Client: How can a nanobody cover exposed hydrophobic side chains while satisfying the acidic groups right beside them? That is the problem posed by this site on an acylphosphatase from Acidobacteriota.

The target sequence is: MRVAQRLTISGRVQGVGFRYFALEAAAREGVTGWVRNLVDGRVEAHVEGEMEAVTRLERALRQGPRGARVDHVEVDGQEPTGRFVDFTIR

The starting nanobody is: QVQLQESGGGLVQPGGSLRLSCAASGFTSDVLKSSWVRQAPGEGREWVSSIFASSGSTYYADSVKGRFTIARDNVKNTLYLLMDSLKSDDTAVYYCARRDYSTERTSWGQGTQVTVSS

A model of the two together, with the target as the first chain:
């Protein structure tokens, strides 16, 4: 079953390689979408894929790369669009 | 901006092999990720494979695992997709994509046609 999620990630998550970590984690799981830094210091991601793959990606993002501290992850369900062909940094 | 040009597509019989190339030119910097994406007639685009420069890790869509190999030649600044055991379902236009560390956007090629038919 394909699902989509919007994640907003708080903590010490910028300047620590978080977006690059997300890129490779998404490729490992076959998940499409994007990740970006927000001006307020948070990281935002949109992820689409099979439910189990999206769940594993979410768990990886809650851990983050070495050097990050993830304090909170807000998850909002989204309707899968089918418009993303890869996972990119915005 | 980097410019990408695919080549190596063509007509091939089922079970055949092809090697696609994607030459990078223009102003380039350290590559972060390169990918192949394909689009079959009347279908949406489908991610095929990615390679990460720093880790060397490769990833593949389930539909091509064990049959396709992504590789990069850093000296020639060229991305490859080696396609073996081709099936009719592999018929598509194949696009390469590249993201460098210093750029904000992914660069895309123009595509090369692969046709697998008996």

Consultant: Burying hydrocarbon usually pays, but burying a charge without a partner is costly. All structures and binding changes here come from computer predictions, with no laboratory measurement. Numbering runs sequentially along each chain, not by an antibody scheme, and mutations are always in the binder.

Client: What does S54F/E104L do? Ser54 in CDR2 has no steady contact, and Glu104 in CDR3 grazes target Ile89.

Consultant: It gives a large predicted loss. The variant has no reliable pose, so contacts cannot explain why.

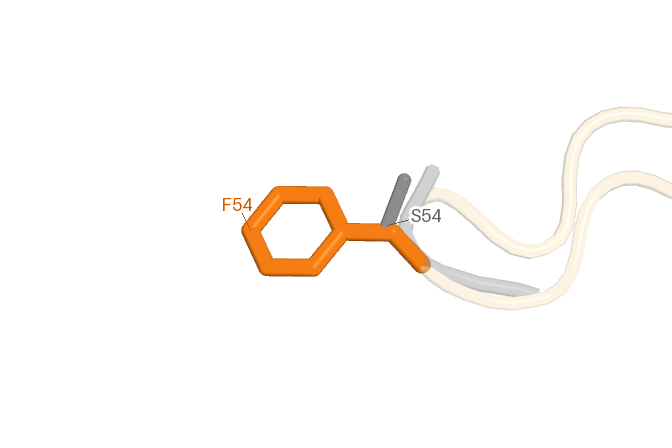
S54F overlaid on the parent pose, with the old side chain gray and the new orange; target residues, otherwise blue, are too distant to appear. Only one of the repeated predictions is pictured each time, with dashes for its possible hydrogen bonds; only those that persist from model to model count as bonds in the text.

Client: And S54F/S57N/E104L? That also replaces Ser57, which hydrogen-bonds to target Glu24.

Consultant: Predicted binding is again much weaker than for the starting sequence. The other two mutations already do that together, so this says little about Asn57.

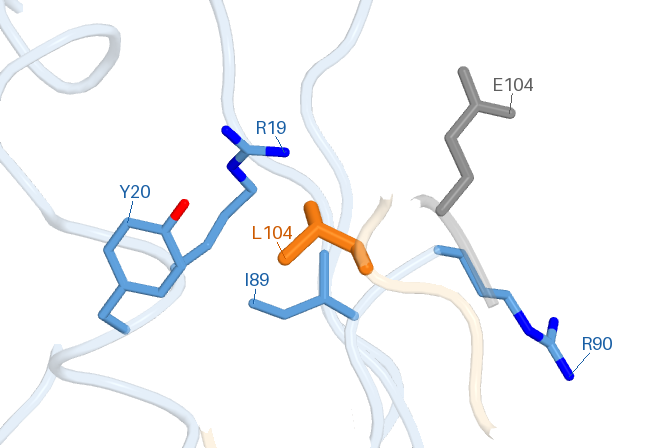
E104L overlaid on the parent pose, near target Arg19, Tyr20 and Ile89.

Client: What about S50N/F52D in CDR2? Ser50 has no regular partner, while Phe52 lies against target Leu23, Glu24 and Ala27.

Consultant: Computed binding goes down sharply, and no dependable pose emerges. Plausibly, aspartate strips the helix of its aromatic cover and repels target Glu24, though Asn50 may contribute.

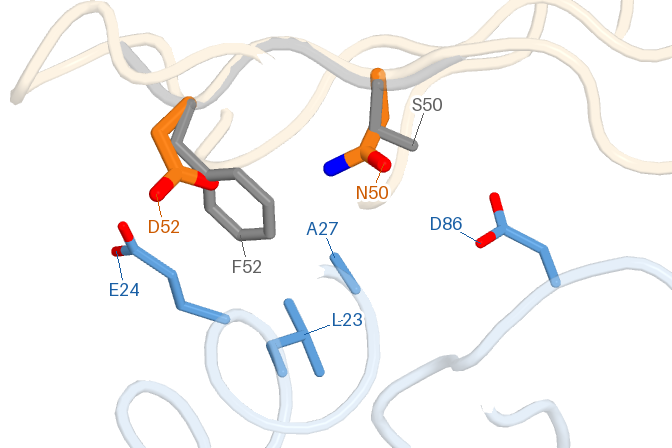
S50N/F52D overlaid on the parent pose, with target Leu23, Glu24, Ala27 and Asp86.

Client: K33L/F52H/Y101I changes Phe52 too. Lys33 in CDR1 touches target Leu23, forms a salt bridge with target Asp86 and hydrogen-bonds to the target's Phe87 backbone. Tyr101 in CDR3 rests on target Tyr20.

Consultant: This is predicted to destabilize the complex greatly. Leucine cannot make either of lysine's polar bonds, but with three contacting residues replaced, the cause stays uncertain.

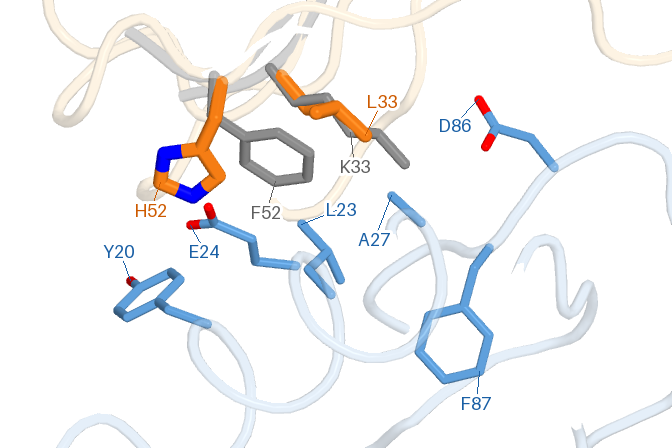
K33L/F52H overlaid on the parent pose, with target Leu23, Glu24, Asp86 and Phe87.

Client: How does K33Y/S57N/Y101I fare? It changes the partners of target Asp86, Glu24 and Tyr20.

Consultant: It is computed to be highly unfavorable, even with Phe52 intact. Tyrosine can donate a hydrogen bond but has no positive charge, so the missing salt bridge is one suspect.

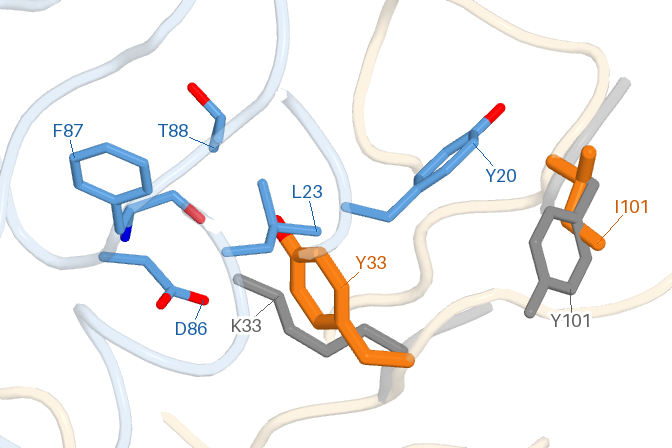
K33Y/Y101I overlaid on the parent pose, with target Tyr20, Leu23, Asp86 and Phe87.

Client: What of R99L/E104L/T106I in CDR3? Arg99 hydrogen-bonds to the backbone of target Ile89, Glu104 grazes that residue, and Thr106 brushes target Thr88.

Consultant: That brings a large predicted gain and becomes the parent sequence. Leu99 packs against target Leu23 and Leu104 against target Ile89, while Ile106 only skims target Asp86 and Thr88. Framework Trp47 and Trp108 gain contacts with target Gly30 and Val85, respectively, although Ser55 loses its hydrogen bond to target Glu24. Covering hydrophobic surface with leucines in place of charged residues probably outweighs the lost bonds, but no single mutation can take the credit.

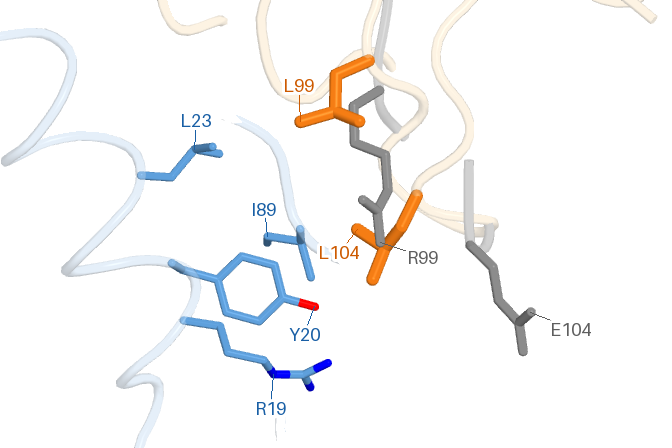
R99L/E104L with target Arg19, Tyr20, Leu23 and Ile89.

Client: On that parent sequence, what does F52Q/S57N/L104I do? Phe52 and Ser57 meet the helix around target Glu24, and Leu104 covers target Ile89.

Consultant: Computed binding goes far down, leaving no trustworthy pose. Glutamine may be a poor substitute for a flat, nonpolar ring, though the other mutations could matter too.

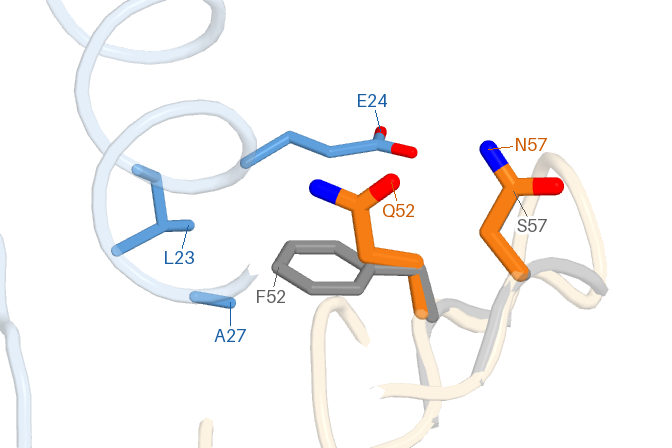
F52Q/S57N overlaid on the parent pose, with target Leu23, Glu24 and Ala27.

Client: And S35R/Y59S/L104Y? Besides Leu104, it replaces Ser35, which hydrogen-bonds to target Asp86, and Tyr59 in CDR2, which hydrogen-bonds to target Glu24 and lies across target Glu24, Ala27 and Arg28.

Consultant: Predicted binding is much weaker. Serine is likely too short to do the work of Tyr59, and the two larger residues may crowd the interface.

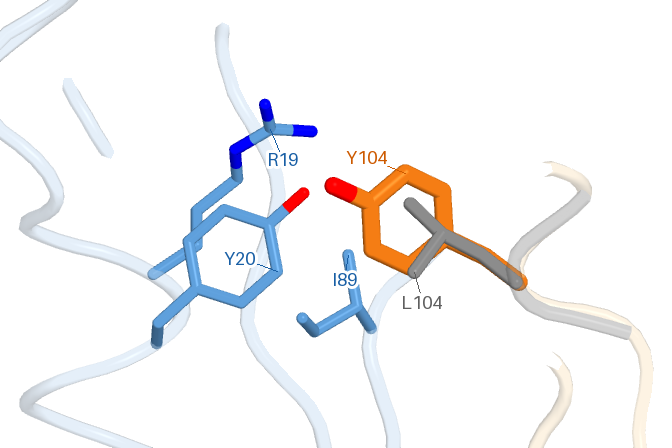
L104Y overlaid on the parent pose, with target Arg19, Tyr20 and Ile89.

Client: L32F/F52Y/I106W enlarges three side chains. Leu32 in CDR1 sits against target Tyr20 and Leu23, Phe52 covers the same helix, and Ile106 makes only glancing contact.

Consultant: The predicted loss is large. The fit may leave little room for extra bulk, but without a credible pose no clash can be located.

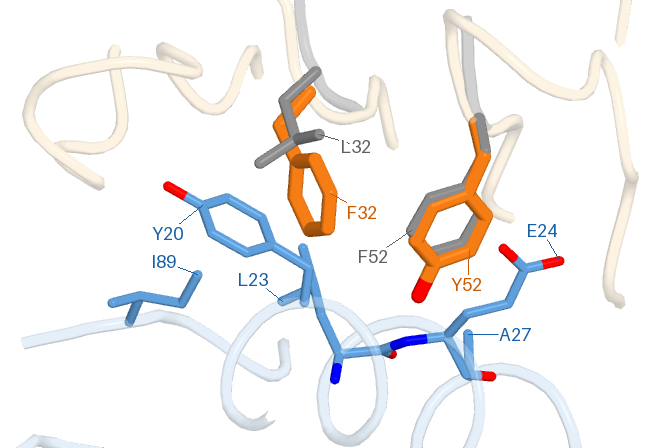
L32F/F52Y overlaid on the parent pose, with target Tyr20, Leu23, Glu24 and Ala27.

Client: What happens with K33N/Y59K? It removes the lysine paired with target Asp86 and puts one where Tyr59 meets target Glu24.

Consultant: It is predicted to destabilize the complex severely. Any new attraction to target Glu24 apparently cannot repay the loss of both a salt bridge and a ring.

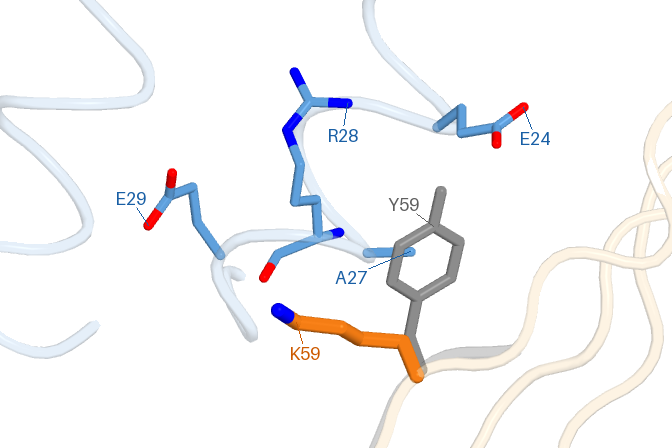
Y59K overlaid on the parent pose, with target Glu24, Ala27 and Arg28.

Client: How about T58A/Y101R? In the parent sequence, neither Thr58 in CDR2 nor Tyr101 in CDR3 keeps a steady contact with the target.

Consultant: Computed binding goes up, and this variant becomes the parent sequence. Neither Ala58 nor Arg101 touches the target consistently, so contacts do not explain the gain. An effect on loop shape or overall charge is possible.

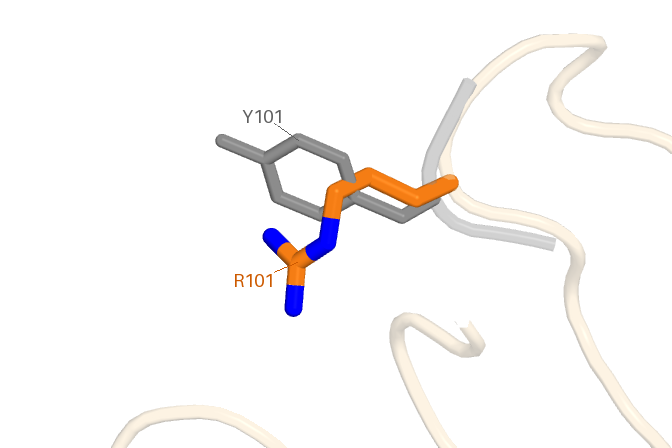
Y101R, with no target residue near enough to draw.

Client: What does L99Q/R101Y/I106T do? Leu99 lies on target Leu23, Arg101 has no steady partner, and Ile106 skims target Asp86 and Thr88.

Consultant: Predicted binding is weaker. Gln99 contacts target Thr88 and hydrogen-bonds to the target's Ile89 backbone, while Tyr101 and Thr106 just brush target Tyr20 and Thr88. Arg99 makes that same backbone bond in the starting design, which suggests that packing on target Leu23 is worth more, although position 99 never changes alone.

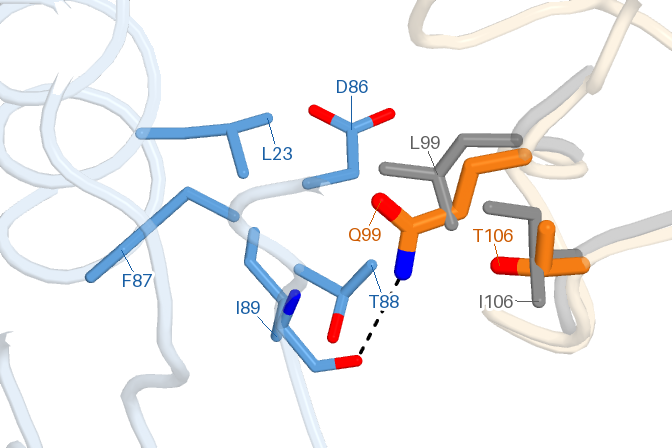
L99Q/I106T with target Leu23, Asp86, Thr88 and Ile89.

Client: And S57D/L104I? Ser57 hydrogen-bonds to target Glu24, and Leu104 rests on target Ile89.

Consultant: The pair is computed to be unfavorable. Ile104 still reaches target Ile89, but Asp57 sets a negative charge close to target Glu24. Repulsion in place of a hydrogen bond is the likelier cause, though isoleucine's different branching may also cost something.

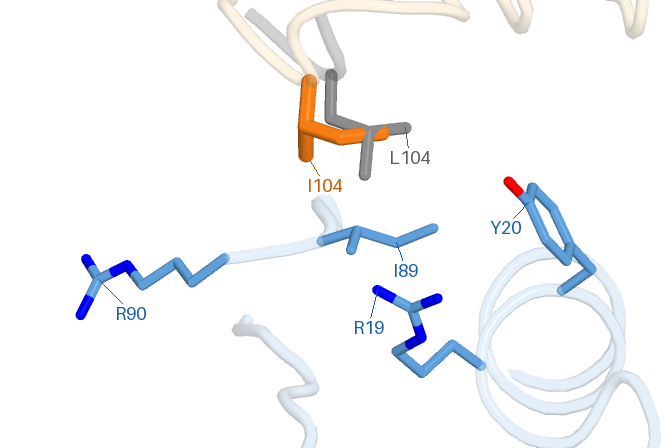
L104I with target Arg19, Tyr20, Ile89 and Arg90.

Client: What about L32M/Y59E/I106H? Leu32 meets target Tyr20 and Leu23, Tyr59 bonds to target Glu24, and Ile106 lightly touches target Asp86 and Thr88.

Consultant: There is a large predicted loss, with no settled pose. Glu59 would remove the ring and bring another acid toward target Glu24, which could account for part of it.

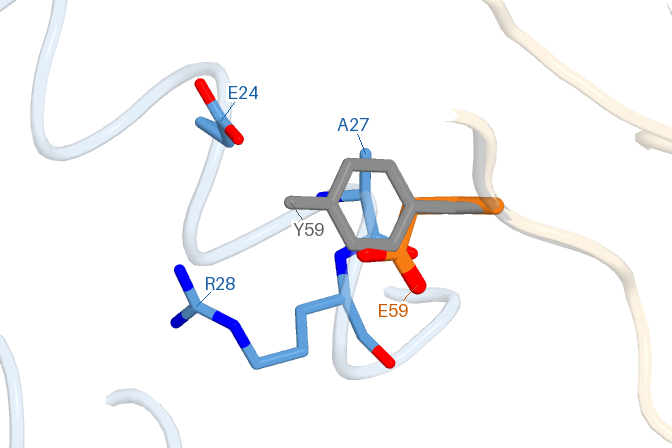
Y59E overlaid on the parent pose, with target Glu24, Ala27 and Arg28.

Client: How does K33F/S55R compare? Lys33 holds target Asp86 and the target's Phe87 backbone, while Ser55 now hardly reaches target Glu24.

Consultant: Computed binding goes down steeply. Phenylalanine would leave both of lysine's partners unsatisfied, and an arginine near target Glu24 seems not to compensate.

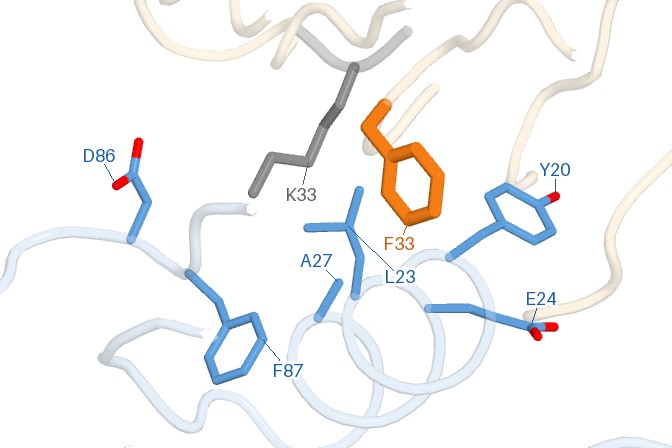
K33F with target residues including Leu23, Asp86 and Phe87.

Client: And L32Y/Y59M? Both old residues lie along the target helix, Leu32 at its Tyr20 and Leu23, and Tyr59 at its Glu24, Ala27 and Arg28.

Consultant: Predicted binding is far weaker. Methionine offers nonpolar surface but no hydroxyl for target Glu24, and Tyr32 may be too bulky. Either could be responsible.

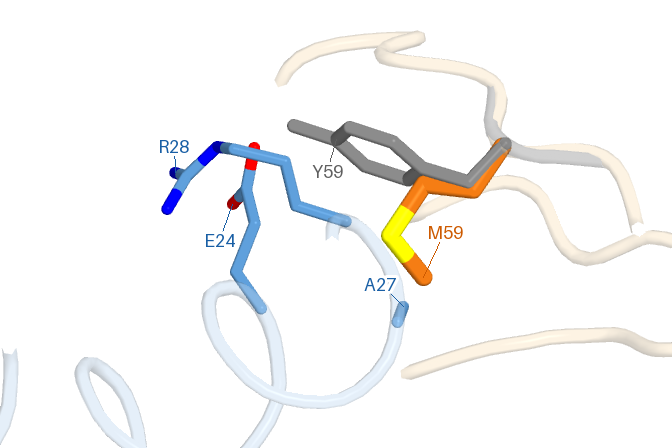
Y59M overlaid on the parent pose, with target Glu24, Ala27 and Arg28.

Client: What does S35N/Y59R give? Ser35 and Tyr59 hydrogen-bond to target Asp86 and Glu24, respectively.

Consultant: It is computed to be strongly unfavorable. Arginine could pair with target Glu24, but would also lie near target Arg28. Every replacement of Tyr59 accompanies a large loss, consistent with a need for both ring and hydroxyl, though other mutations are always present.

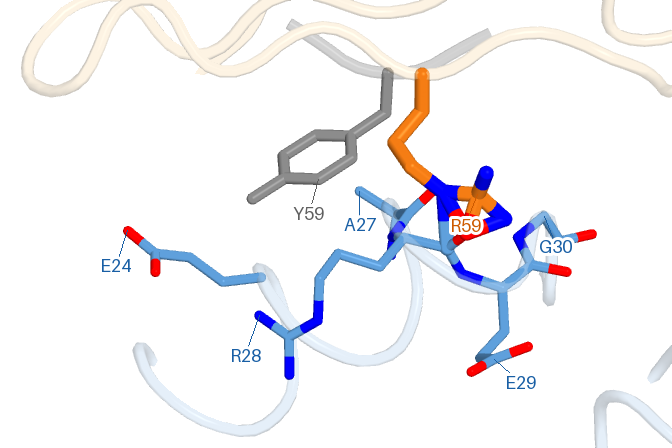
Y59R with target residues including Glu24, Ala27 and Arg28.

Client: What about K33V/A53E/I106V? Lys33 pairs with target Asp86, Ala53 in CDR2 has no lasting contact, and Ile106 skims target Asp86 and Thr88.

Consultant: This is predicted to destabilize the complex greatly, and the pose is unresolved. Losing lysine's polar bonds is a likely reason that fits all the variants at position 33, though the added acid may hurt as well.

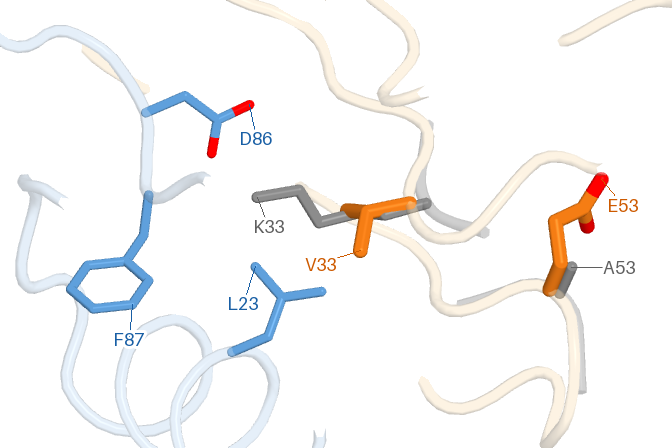
K33V/A53E overlaid on the parent pose, with target Leu23, Asp86 and Phe87.

Client: Which design comes out best?

Consultant: The one carrying T58A/R99L/Y101R/E104L/T106I. Its predicted binding is much stronger than the starting design's, with moderate confidence in the modelled interface.

Its sequence is: QVQLQESGGGLVQPGGSLRLSCAASGFTSDVLKSSWVRQAPGEGREWVSSIFASSGSAYYADSVKGRFTIARDNVKNTLYLLMDSLKSDDTAVYYCARLDRSTLRISWGQGTQVTVSS

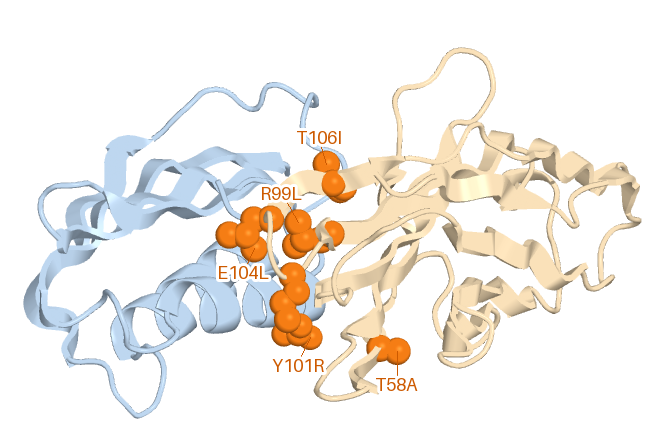
The whole final complex, with the target pale blue, the binder pale orange and the mutated side chains as orange spheres.

Client: So what does this target want from a binder?

Consultant: The predictions favor nonpolar cover for its hydrophobic residues and hydrogen-bond donors for its acids. On the target helix, that means binder Leu32, Phe52 and Leu99 around target Leu23, with the hydroxyls of Ser57 and Tyr59 on target Glu24 and the tyrosine ring across target Ala27 and Arg28. On the target loop, it means a positive Lys33 and a small, polar Ser35 at target Asp86, Leu104 on target Ile89, and framework Val37, Arg45 and Trp108 around target Val85.

Because the mutations come in groups, each preference is an inference. Still, the predictions argue against acids near target Glu24, polar residues at binder positions 52 and 99, aromatic bulk at position 32, and giving up Lys33 or Tyr59.